# Minibinder design against a Fibrisoma response regulator receiver protein

The target was a response regulator receiver protein from Fibrisoma.

Target sequence: MTSVPLVWVVDDDPDDQLIMAMAISQIAPAVRVNYFKDGLDVLTHLSQRPLYPRLIILDLNMPGKNGFETLNEIRNMPATHQLPVIIFTTSTHQQDRDRSILLGANAFYSKPGDYDQILLIMKEIADKWQLSGTAH

Starting binder sequence: MTREERREEEIYALASRLYRKLQALRGQPYPPEARRAHRAGARKFRALWEAAEYQPPSDRTLRRMIAILRAMLDILDREIERAERRRGGRR

Co-folded model of the target and the binder:
């Protein structure tokens, strides 16, 4: 009996959350998604020993605790040290990519210019993190 | 093709249009009232989508979701037009 893949999307912009919801529904319709608007909320939930996600999709540019700080703290918590975290952000700066990887991100994606490219990225993510909804 | 499947195809087409308009306005300020209305639409759309988890939404629910996306597009279209009038008025 296989479990439904759980993904956390962390982004303060409700428009970007909606776009992610649509892309996930097209590419990986069986995935359950929880949405968080800031890094502190995510970290508080993780400290309560929840059902951990298979993947966290994390934006860098958030008010309060930003994505770099959030990633760093996730990697410093023993229970979540190995949780897959990918960055999905508007930044195209190589410095942000390099910093994210050094802090322990599993991948870095810049938000592309059109929706078809979001679908291509989401397909790559779904394949790599087995988000199809069936166990293999 | 079912009515629900046609509605879903329309939703994804609208999502593509929505993203393009969001990208056209990214980094530009727009009126706080318009931003609040657009964000409320985004949250309501997600609430309806989440309520239909595990099962395809009914035709009625899909029509409500389409109406929300169209209202959001209308807001963005007005703000893009305003931004273009500002540019066109500066020579």
């Amino acid at each position: 009996m296989t479990s439904v893949p759980l993904v956390w999307v962390v982004d303060d912009d409700p428009d970007d959350q909606l776009i992610m919801a649509m892309a996930i529904s097209q590419i990986a319709p069986a995935v359950r998604v929880n949405y968080f608007k800031d890094g502190l909320d995510v970290l508080t939930h993780l400290s309560q020993r929840p059902l951990y996600p298979r993947l966290i999709i994390l934006d860098l540019n958030m008010p309060g605790k930003n994505g770099f700080e959030t990633l760093n703290e996730i990697r410093n918590m023993p229970a979540t040290h190995q949780l897959p975290v990918i960055i999905f952000t508007t930044s195209t700066h190589q410095q942000d990519r390099d910093r994210s990887i050094l802090l322990g991100a599993n991948a870095f994606y810049s938000k592309p210019g059109d929706y078809d490219q979001i679908l291509l990225i989401m397909k790559e993510i779904a394949d790599k993190w087995q988000l199809s909804g069936t166990a293999h | 093709m079912t009515r629900e499947e046609r509605r879903e195809e329309e939703i994804y087409a609208l999502a593509s249009r929505l993203y393009r308009k969001l990208q056209a306005l990214r980094g530009q300020p727009y009126p706080p009232e318009a931003r609040r209305a657009h964000r409320a639409g985004a949250r309501k759309f997600r609430a309806l989508w989440e309520a239909a988890e595990y099962q395809p939404p009914s035709d009625r629910t899909l029509r409500r979701m389409i109406a929300i996306l169209r209202a959001m597009l209308d807001i963005l279209d007005r703000e893009i037009e305003r931004a273009e009038r500002r540019r066109g008025g500066r020579r």

All structures and binding effects described here came from computation, and none was measured.

Step 1. The A15G, R46Y variant's affinity was estimated to be far below that of the starting design, which remained the current lead. In helix 1, glycine gave up most of Ala15's contact with target Met22. In helix 2, Arg46 had hydrogen-bonded to target Gln17 and touched Ala21 and Tyr35; tyrosine instead bonded to the backbone of target Val33.

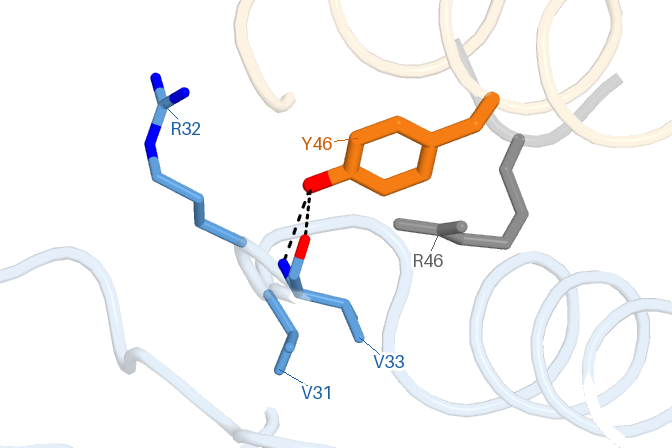
R46Y near target Val31, Arg32 and Val33, with the old binder laid onto the new pose (old side chain gray, new orange, target residues blue). Dashes in these pictures mark polar contacts in a single prediction; only those that persist from model to model count as bonds in the text.

Step 2. The Y12E and Y54H replacements decreased predicted affinity and were dropped. Tyr12 in helix 1 had touched target Met22 and Gln26 and hydrogen-bonded to Ser25. Glutamate lost the Met22 and Ser25 contacts and sat near target Asp116, which may have repelled it. In helix 2, His54 lost tyrosine's faint contact with target Val4 and Arg32.

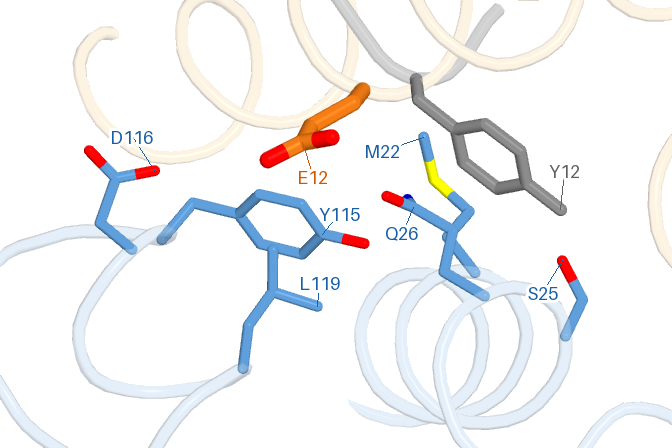
Y12E with target Met22, Ser25, Gln26 and Asp116.

Step 3. With Y12L and H38R, the binder was predicted to bind about as tightly as the current lead, which stayed. Leu12 left target Met22, Ser25 and Gln26 for Tyr115. In helix 2, Arg38 turned histidine's hydrogen bond to target Asp15 into a salt bridge. The replacements may each have been harmless, or may have offset one another.

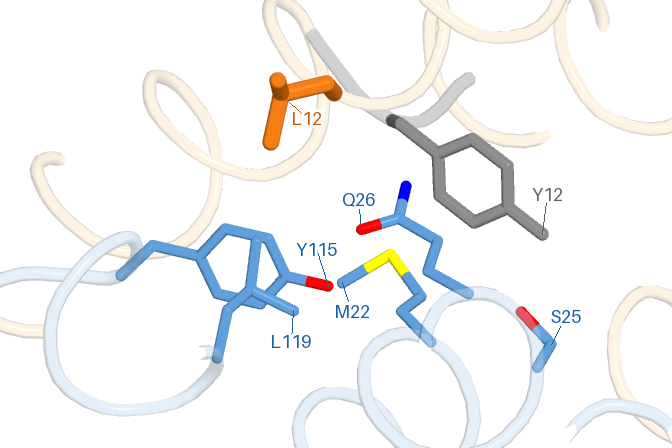
Y12L with target Met22, Ser25, Gln26 and Tyr115.

Step 4. According to the model, Q23E with E53D likely diminished binding, and neither was kept. Glu23 in helix 1 lost glutamine's hydrogen bond to the backbone of target Pro112, as expected of a carboxylate with no hydrogen to donate. Position 53 in helix 2 only grazed target Arg32, before and after.

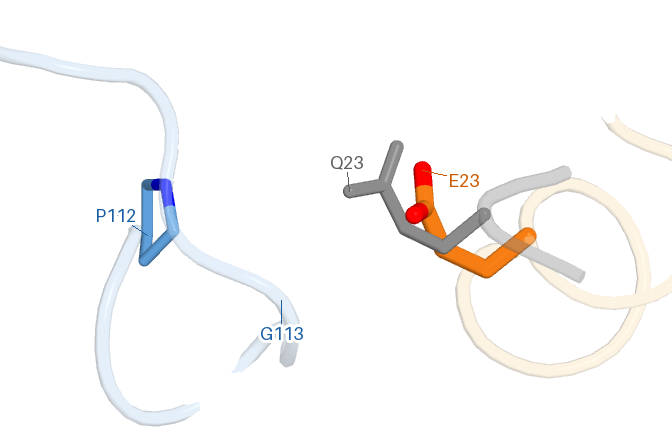
Q23E beside target Pro112 and Gly113.

Step 5. The binder received Y19N and M72R. The predicted outcome was a large decline, and both were discarded. Tyr19 in helix 1 had lain against target Ile19, Ile118 and the stretch from Pro112 to Tyr115. Asparagine still bonded to the target backbone but rested only against Ile19, suggesting that the ring's surface mattered. In helix 3, Arg72 exchanged methionine's hydrophobic contact with target Leu18 for a salt bridge to Asp15.

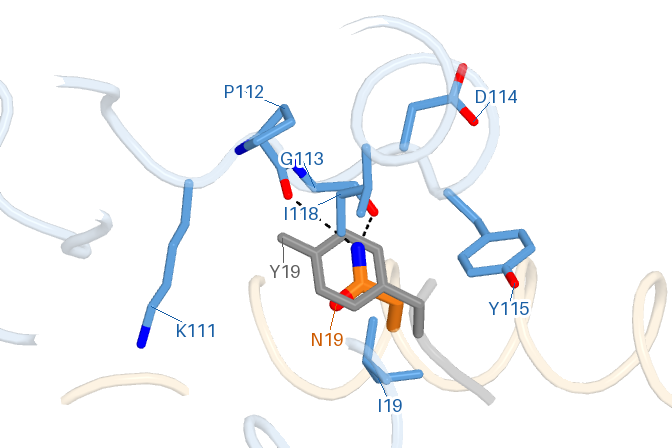
Y19N with target Ile19, Pro112, Gly113, Tyr115 and Ile118.

Step 6. The Q23F, F45R variant's affinity was estimated to be far lower than the current lead's, and it was set aside. The model could not place it reliably on the target, so its contacts were unknown. Phe45 in helix 2 had covered target Leu18 and Met22, a hydrophobic patch probably ill suited to a charge. Phenylalanine also could not reproduce Gln23's hydrogen bond to target Pro112.

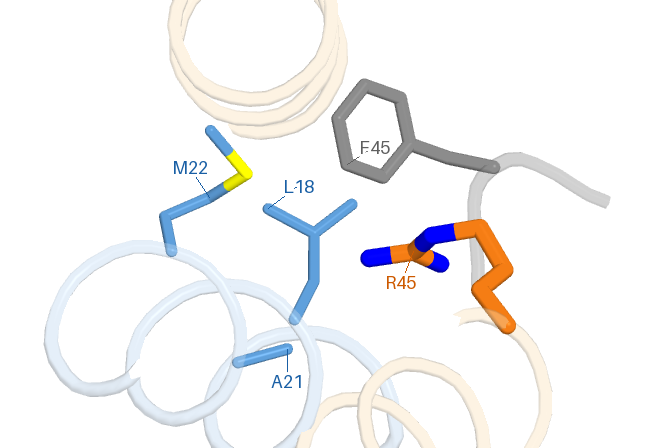
F45R near target Leu18, Ala21 and Met22, with the variant laid onto the earlier design's pose.

Step 7. The Y12H and L69F replacements lowered computed affinity and were not retained. His12 hydrogen-bonded to target Asp116 instead of Ser25 and left Met22 for Tyr115. In helix 3, the bulkier Phe69 met target Met22 where leucine had met Leu18. Binder Ser16 also lost contact with target Tyr115, but no single cause stood out.

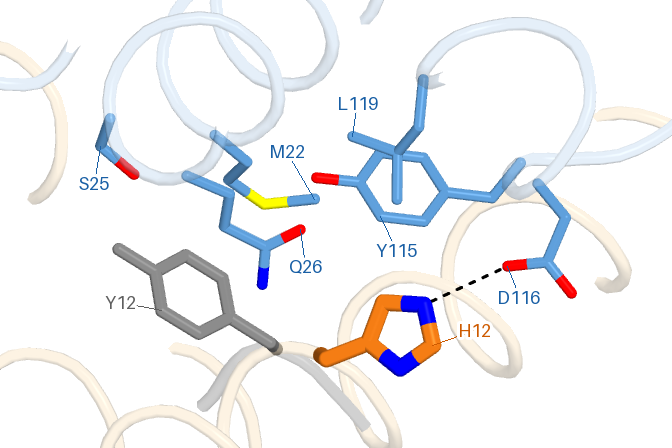
Y12H with target Ser25, Gln26, Tyr115 and Asp116.

Step 8. With E53Y and L69I, modelled binding was about as tight as before, and the current lead was unchanged. Tyr53 lay against target Val4 and Arg32, where glutamate had only brushed the latter. Position 69 switched from target Leu18 to Met22. The added aromatic contact brought the pair no evident advantage.

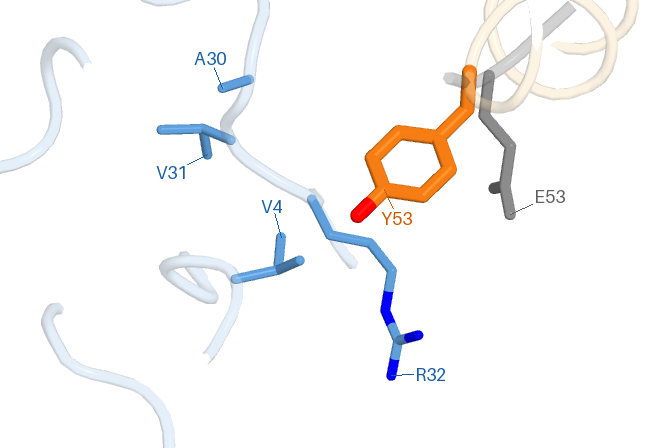
E53Y near target Val4 and Arg32.

Step 9. By the model's account, R46F with E53Q likely enhanced binding, and this variant became the current lead. Phe46 lost arginine's hydrogen bond but still covered target Gln17, Ala21 and Tyr35, a partly hydrophobic surface that plausibly suited a ring. Gln53, whose amide can donate as well as accept hydrogen bonds, gained one to the backbone of target Val33. Either replacement could have been responsible.

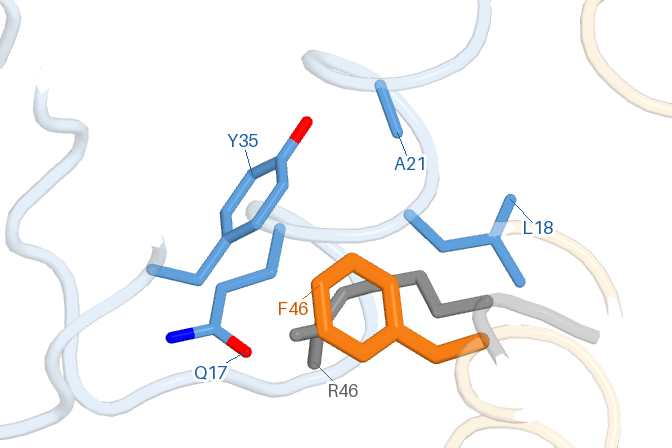
R46F with target Gln17, Leu18, Ala21 and Tyr35.

Step 10. The binder received S16H and F45Y. Predicted binding declined sharply, and both were dropped. In helix 1, His16 kept serine's contact with target Tyr115 and added a hydrogen bond to Asp116. Tyr45, however, lost target Leu18, and binder Tyr12 and Trp49 came away from target Met22. The new polar contacts apparently did not repay the disturbed hydrophobic packing.

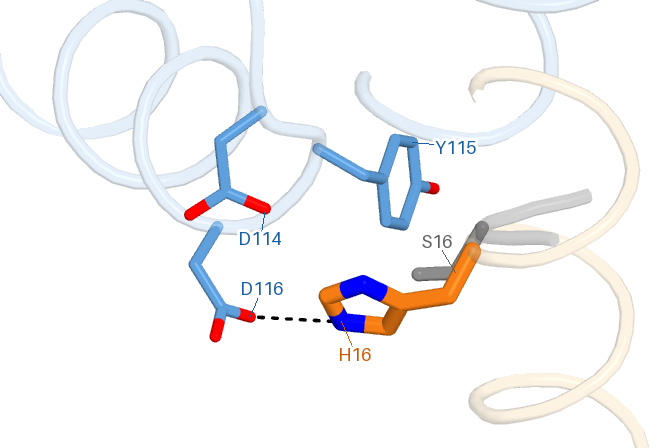
S16H beside target Asp114, Tyr115 and Asp116.

Step 11. The K21A, H38Y variant's affinity was estimated to exceed the current lead's, and both replacements were carried forward. Tyr38 touched and hydrogen-bonded to target Asp15, as histidine had, while position 21 in helix 1 made no lasting target contact in either form. The benefit may have been indirect: binder Leu18 and Leu22 now reached target Ile19, and binder Ala15 reached target Tyr115.

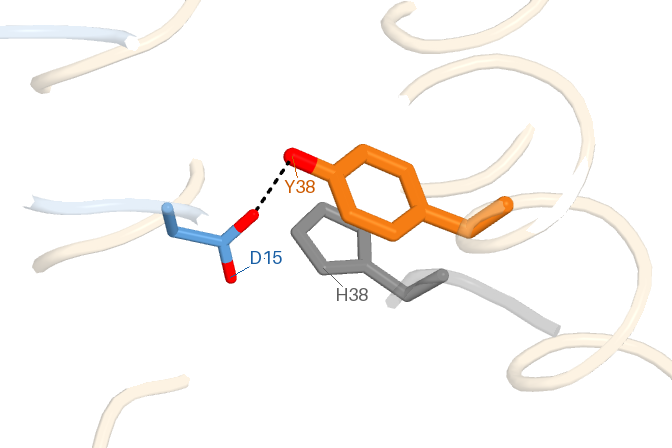
H38Y beside target Asp15.

Step 12. The R26F and R39M replacements greatly decreased predicted affinity and were discarded. Arg26, in a binder loop, had formed salt bridges with target Asp13 and Asp16, whereas phenylalanine found no stable partner. In helix 2, Met39 still touched target Pro14 but lost arginine's bridge to Asp15. This acidic patch appeared to favor positive partners.

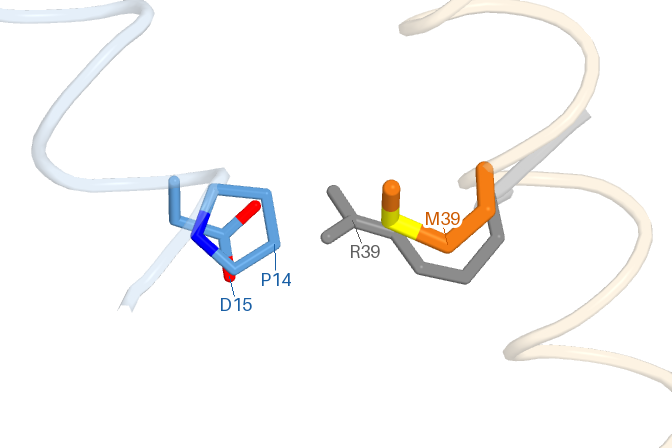
R39M beside target Pro14 and Asp15.

Step 13. With Y12I and L22F, the binder was predicted to bind much more loosely, so the current lead stayed. Ile12 kept target Gln26 but lost Ser25. In helix 1, Leu22 had touched target Asp15 and Ile19; phenylalanine left Ile19 and lay among Asp13, Asp15 and Asp16. The ring may have crowded the acidic patch, where binder Arg39 lost its salt bridge.

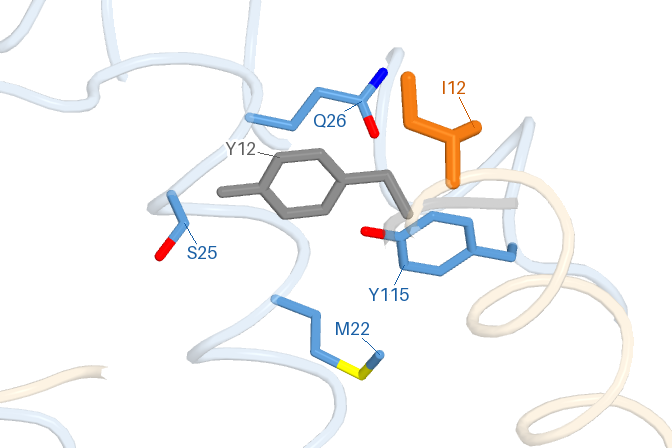
Y12I with target Met22, Ser25, Gln26 and Tyr115.

Step 14. According to the model, Y12F with A15V likely had little effect on binding, and neither was adopted. Phe12 kept target Gln26 and exchanged Ser25 for Met22. Val15 touched target Met22 and Tyr115 just as alanine had, suggesting room for a slightly larger hydrophobic side chain.

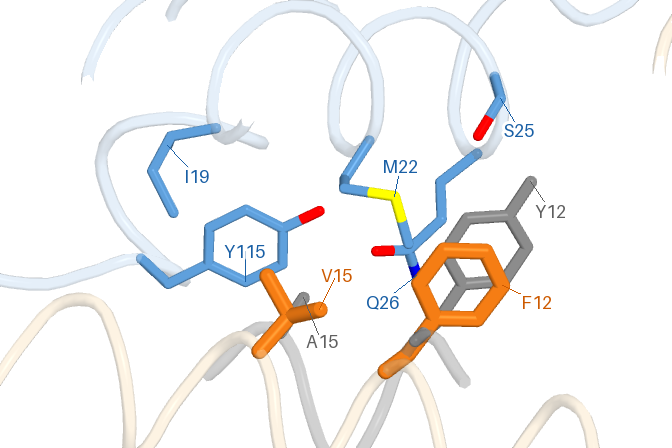
Y12F and A15V with target Ile19, Met22, Ser25, Gln26 and Tyr115.

Step 15. The binder received F45H and Q53R. The computed outcome was a decline in binding, and the pair was dropped. The smaller, more polar His45 kept target Met22 but lost Leu18, as tyrosine had. Arg53 lost glutamine's hydrogen bond to the backbone of target Val33 and only skimmed that strand. Either loss could have contributed.

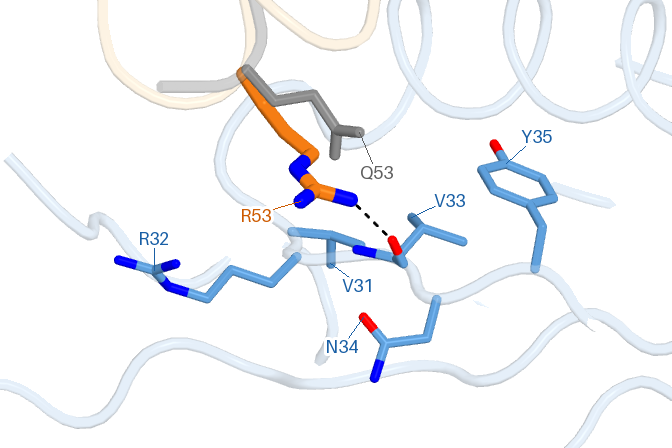
Q53R along target residues Val31 to Tyr35.

Step 16. The Y19W, L22E variant's affinity was estimated to be far below the current lead's, and it was discarded. Trp19 preserved most of tyrosine's contacts, including the hydrogen bond to target Pro112. Glu22 lost leucine's contact with target Ile19 and brought a negative charge close to Asp13, Asp15 and Asp16. Repulsion was a plausible cause, although tryptophan's bulk was not tested separately.

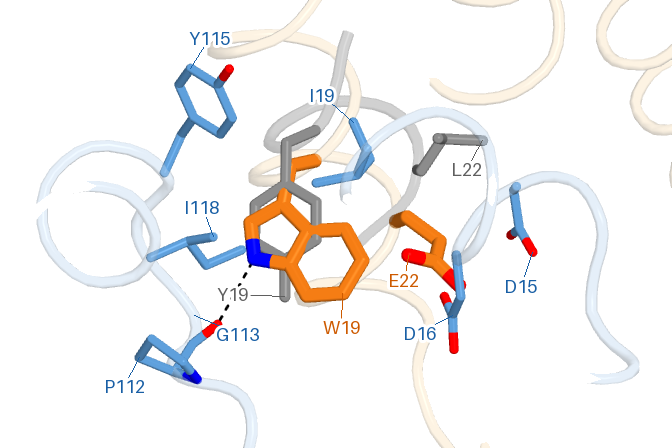
Y19W and L22E with target Asp15, Asp16, Ile19, Pro112 and Tyr115.

Step 17. The Y19H and Y38L replacements strongly reduced modelled affinity and were not kept. His19 reached the same target residues as tyrosine, though with a smaller ring. The nonpolar Leu38 could not hydrogen-bond to target Asp15. The salt bridges from binder Arg26 to target Asp13 and from binder Arg39 to target Asp15 also disappeared, so a weakened polar network may have contributed.

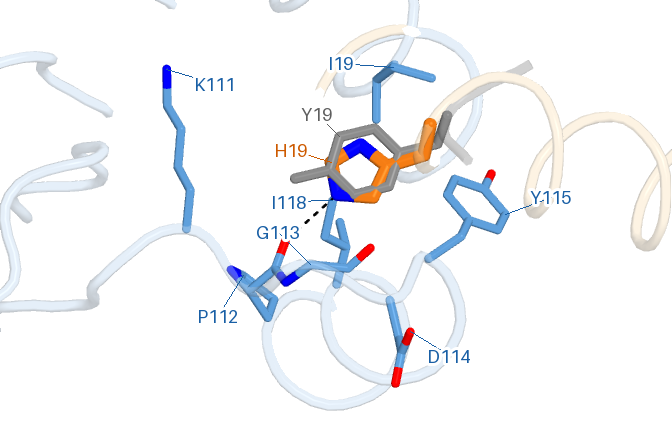
Y19H with target Ile19, Pro112, Tyr115 and Ile118.

Step 18. With W49M and E50I, both in helix 2, the binder was predicted to bind more tightly and became the current lead. Trp49 had touched target Ala21, Ser25 and Tyr35; the flexible methionine settled against Ala21 and Met22. Ile50 covered target Tyr35, which glutamate had hardly reached, and binder Gln53 gained contact with target Arg32 and Val33. Together, the replacements seemed to fit this surface more closely.

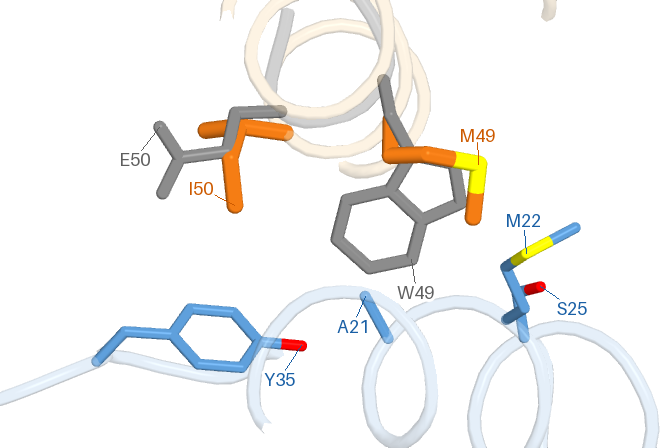
W49M and E50I with target Ala21, Met22, Ser25 and Tyr35.

Step 19. By the model's account, F46Y with M49Y likely diminished binding greatly, and the current lead stayed. Tyr46 kept target Tyr35 but lost Gln17, Leu18 and Ala21, while Tyr49 exchanged target Met22 for Ser25. Binder Gln53 lost its hold on target Arg32 and Val33. Tyr46 had also missed target Gln17 and Ala21 in step 1, hinting that its hydroxyl fitted poorly there.

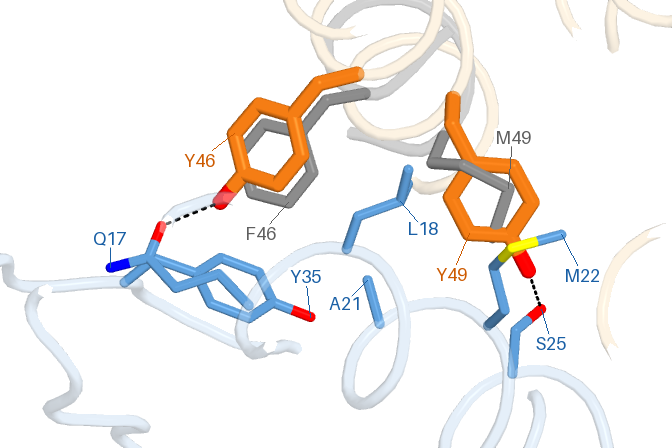
F46Y and M49Y with target Gln17, Leu18, Ala21, Met22, Ser25 and Tyr35.

The best design came from step 18 and carried K21A, H38Y, R46F, W49M, E50I and E53Q. It was predicted to bind far better than the starting design, and its interface was modelled with confidence.

Final binder sequence: MTREERREEEIYALASRLYRALQALRGQPYPPEARRAYRAGARKFFALMIAAQYQPPSDRTLRRMIAILRAMLDILDREIERAERRRGGRR

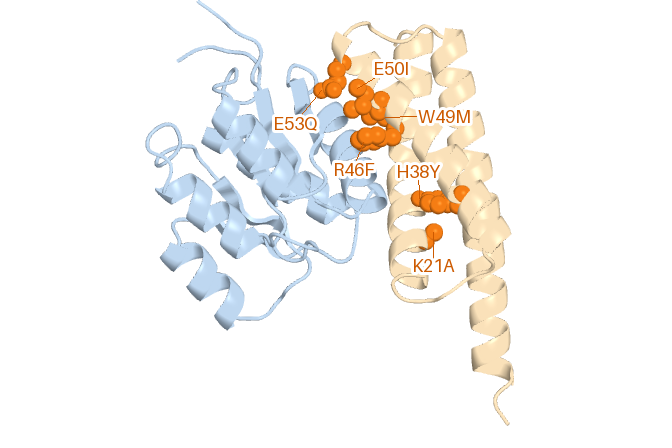
The final complex, with the target pale blue, the binder pale orange and side chains that differ from the start as orange spheres.

The predictions favored a binder that covered target Leu18, Ala21, Met22 and Tyr35 with nonpolar side chains, here Phe45, Phe46, Met49 and Ile50. Around target Ile19 and Tyr115, they favored the binder's Tyr19, which combined a broad ring with a hydrogen bond to the target backbone, supported by leucines at 18 and 22 and a small hydrophobic residue at 15. Target Asp13, Asp15 and Asp16 were best matched by positive charges and a hydrogen-bond donor, supplied by binder Arg26, Arg39 and Tyr38. The target strand at Val33 suited the neutral amide of binder Gln53. Binder position 12 appeared less demanding, with leucine and phenylalanine each occurring in a variant of about unchanged predicted affinity.

Because replacements came in pairs, these individual preferences remained inferences. With that caveat, the predictions favored avoiding negative charges at binder positions 12 and 22, near the target's aspartates, and keeping the arginines at 26 and 39. They also favored avoiding glycine at 15, smaller side chains at 19, a bulky ring at 22, polar or charged side chains at 45, and tyrosine at 46.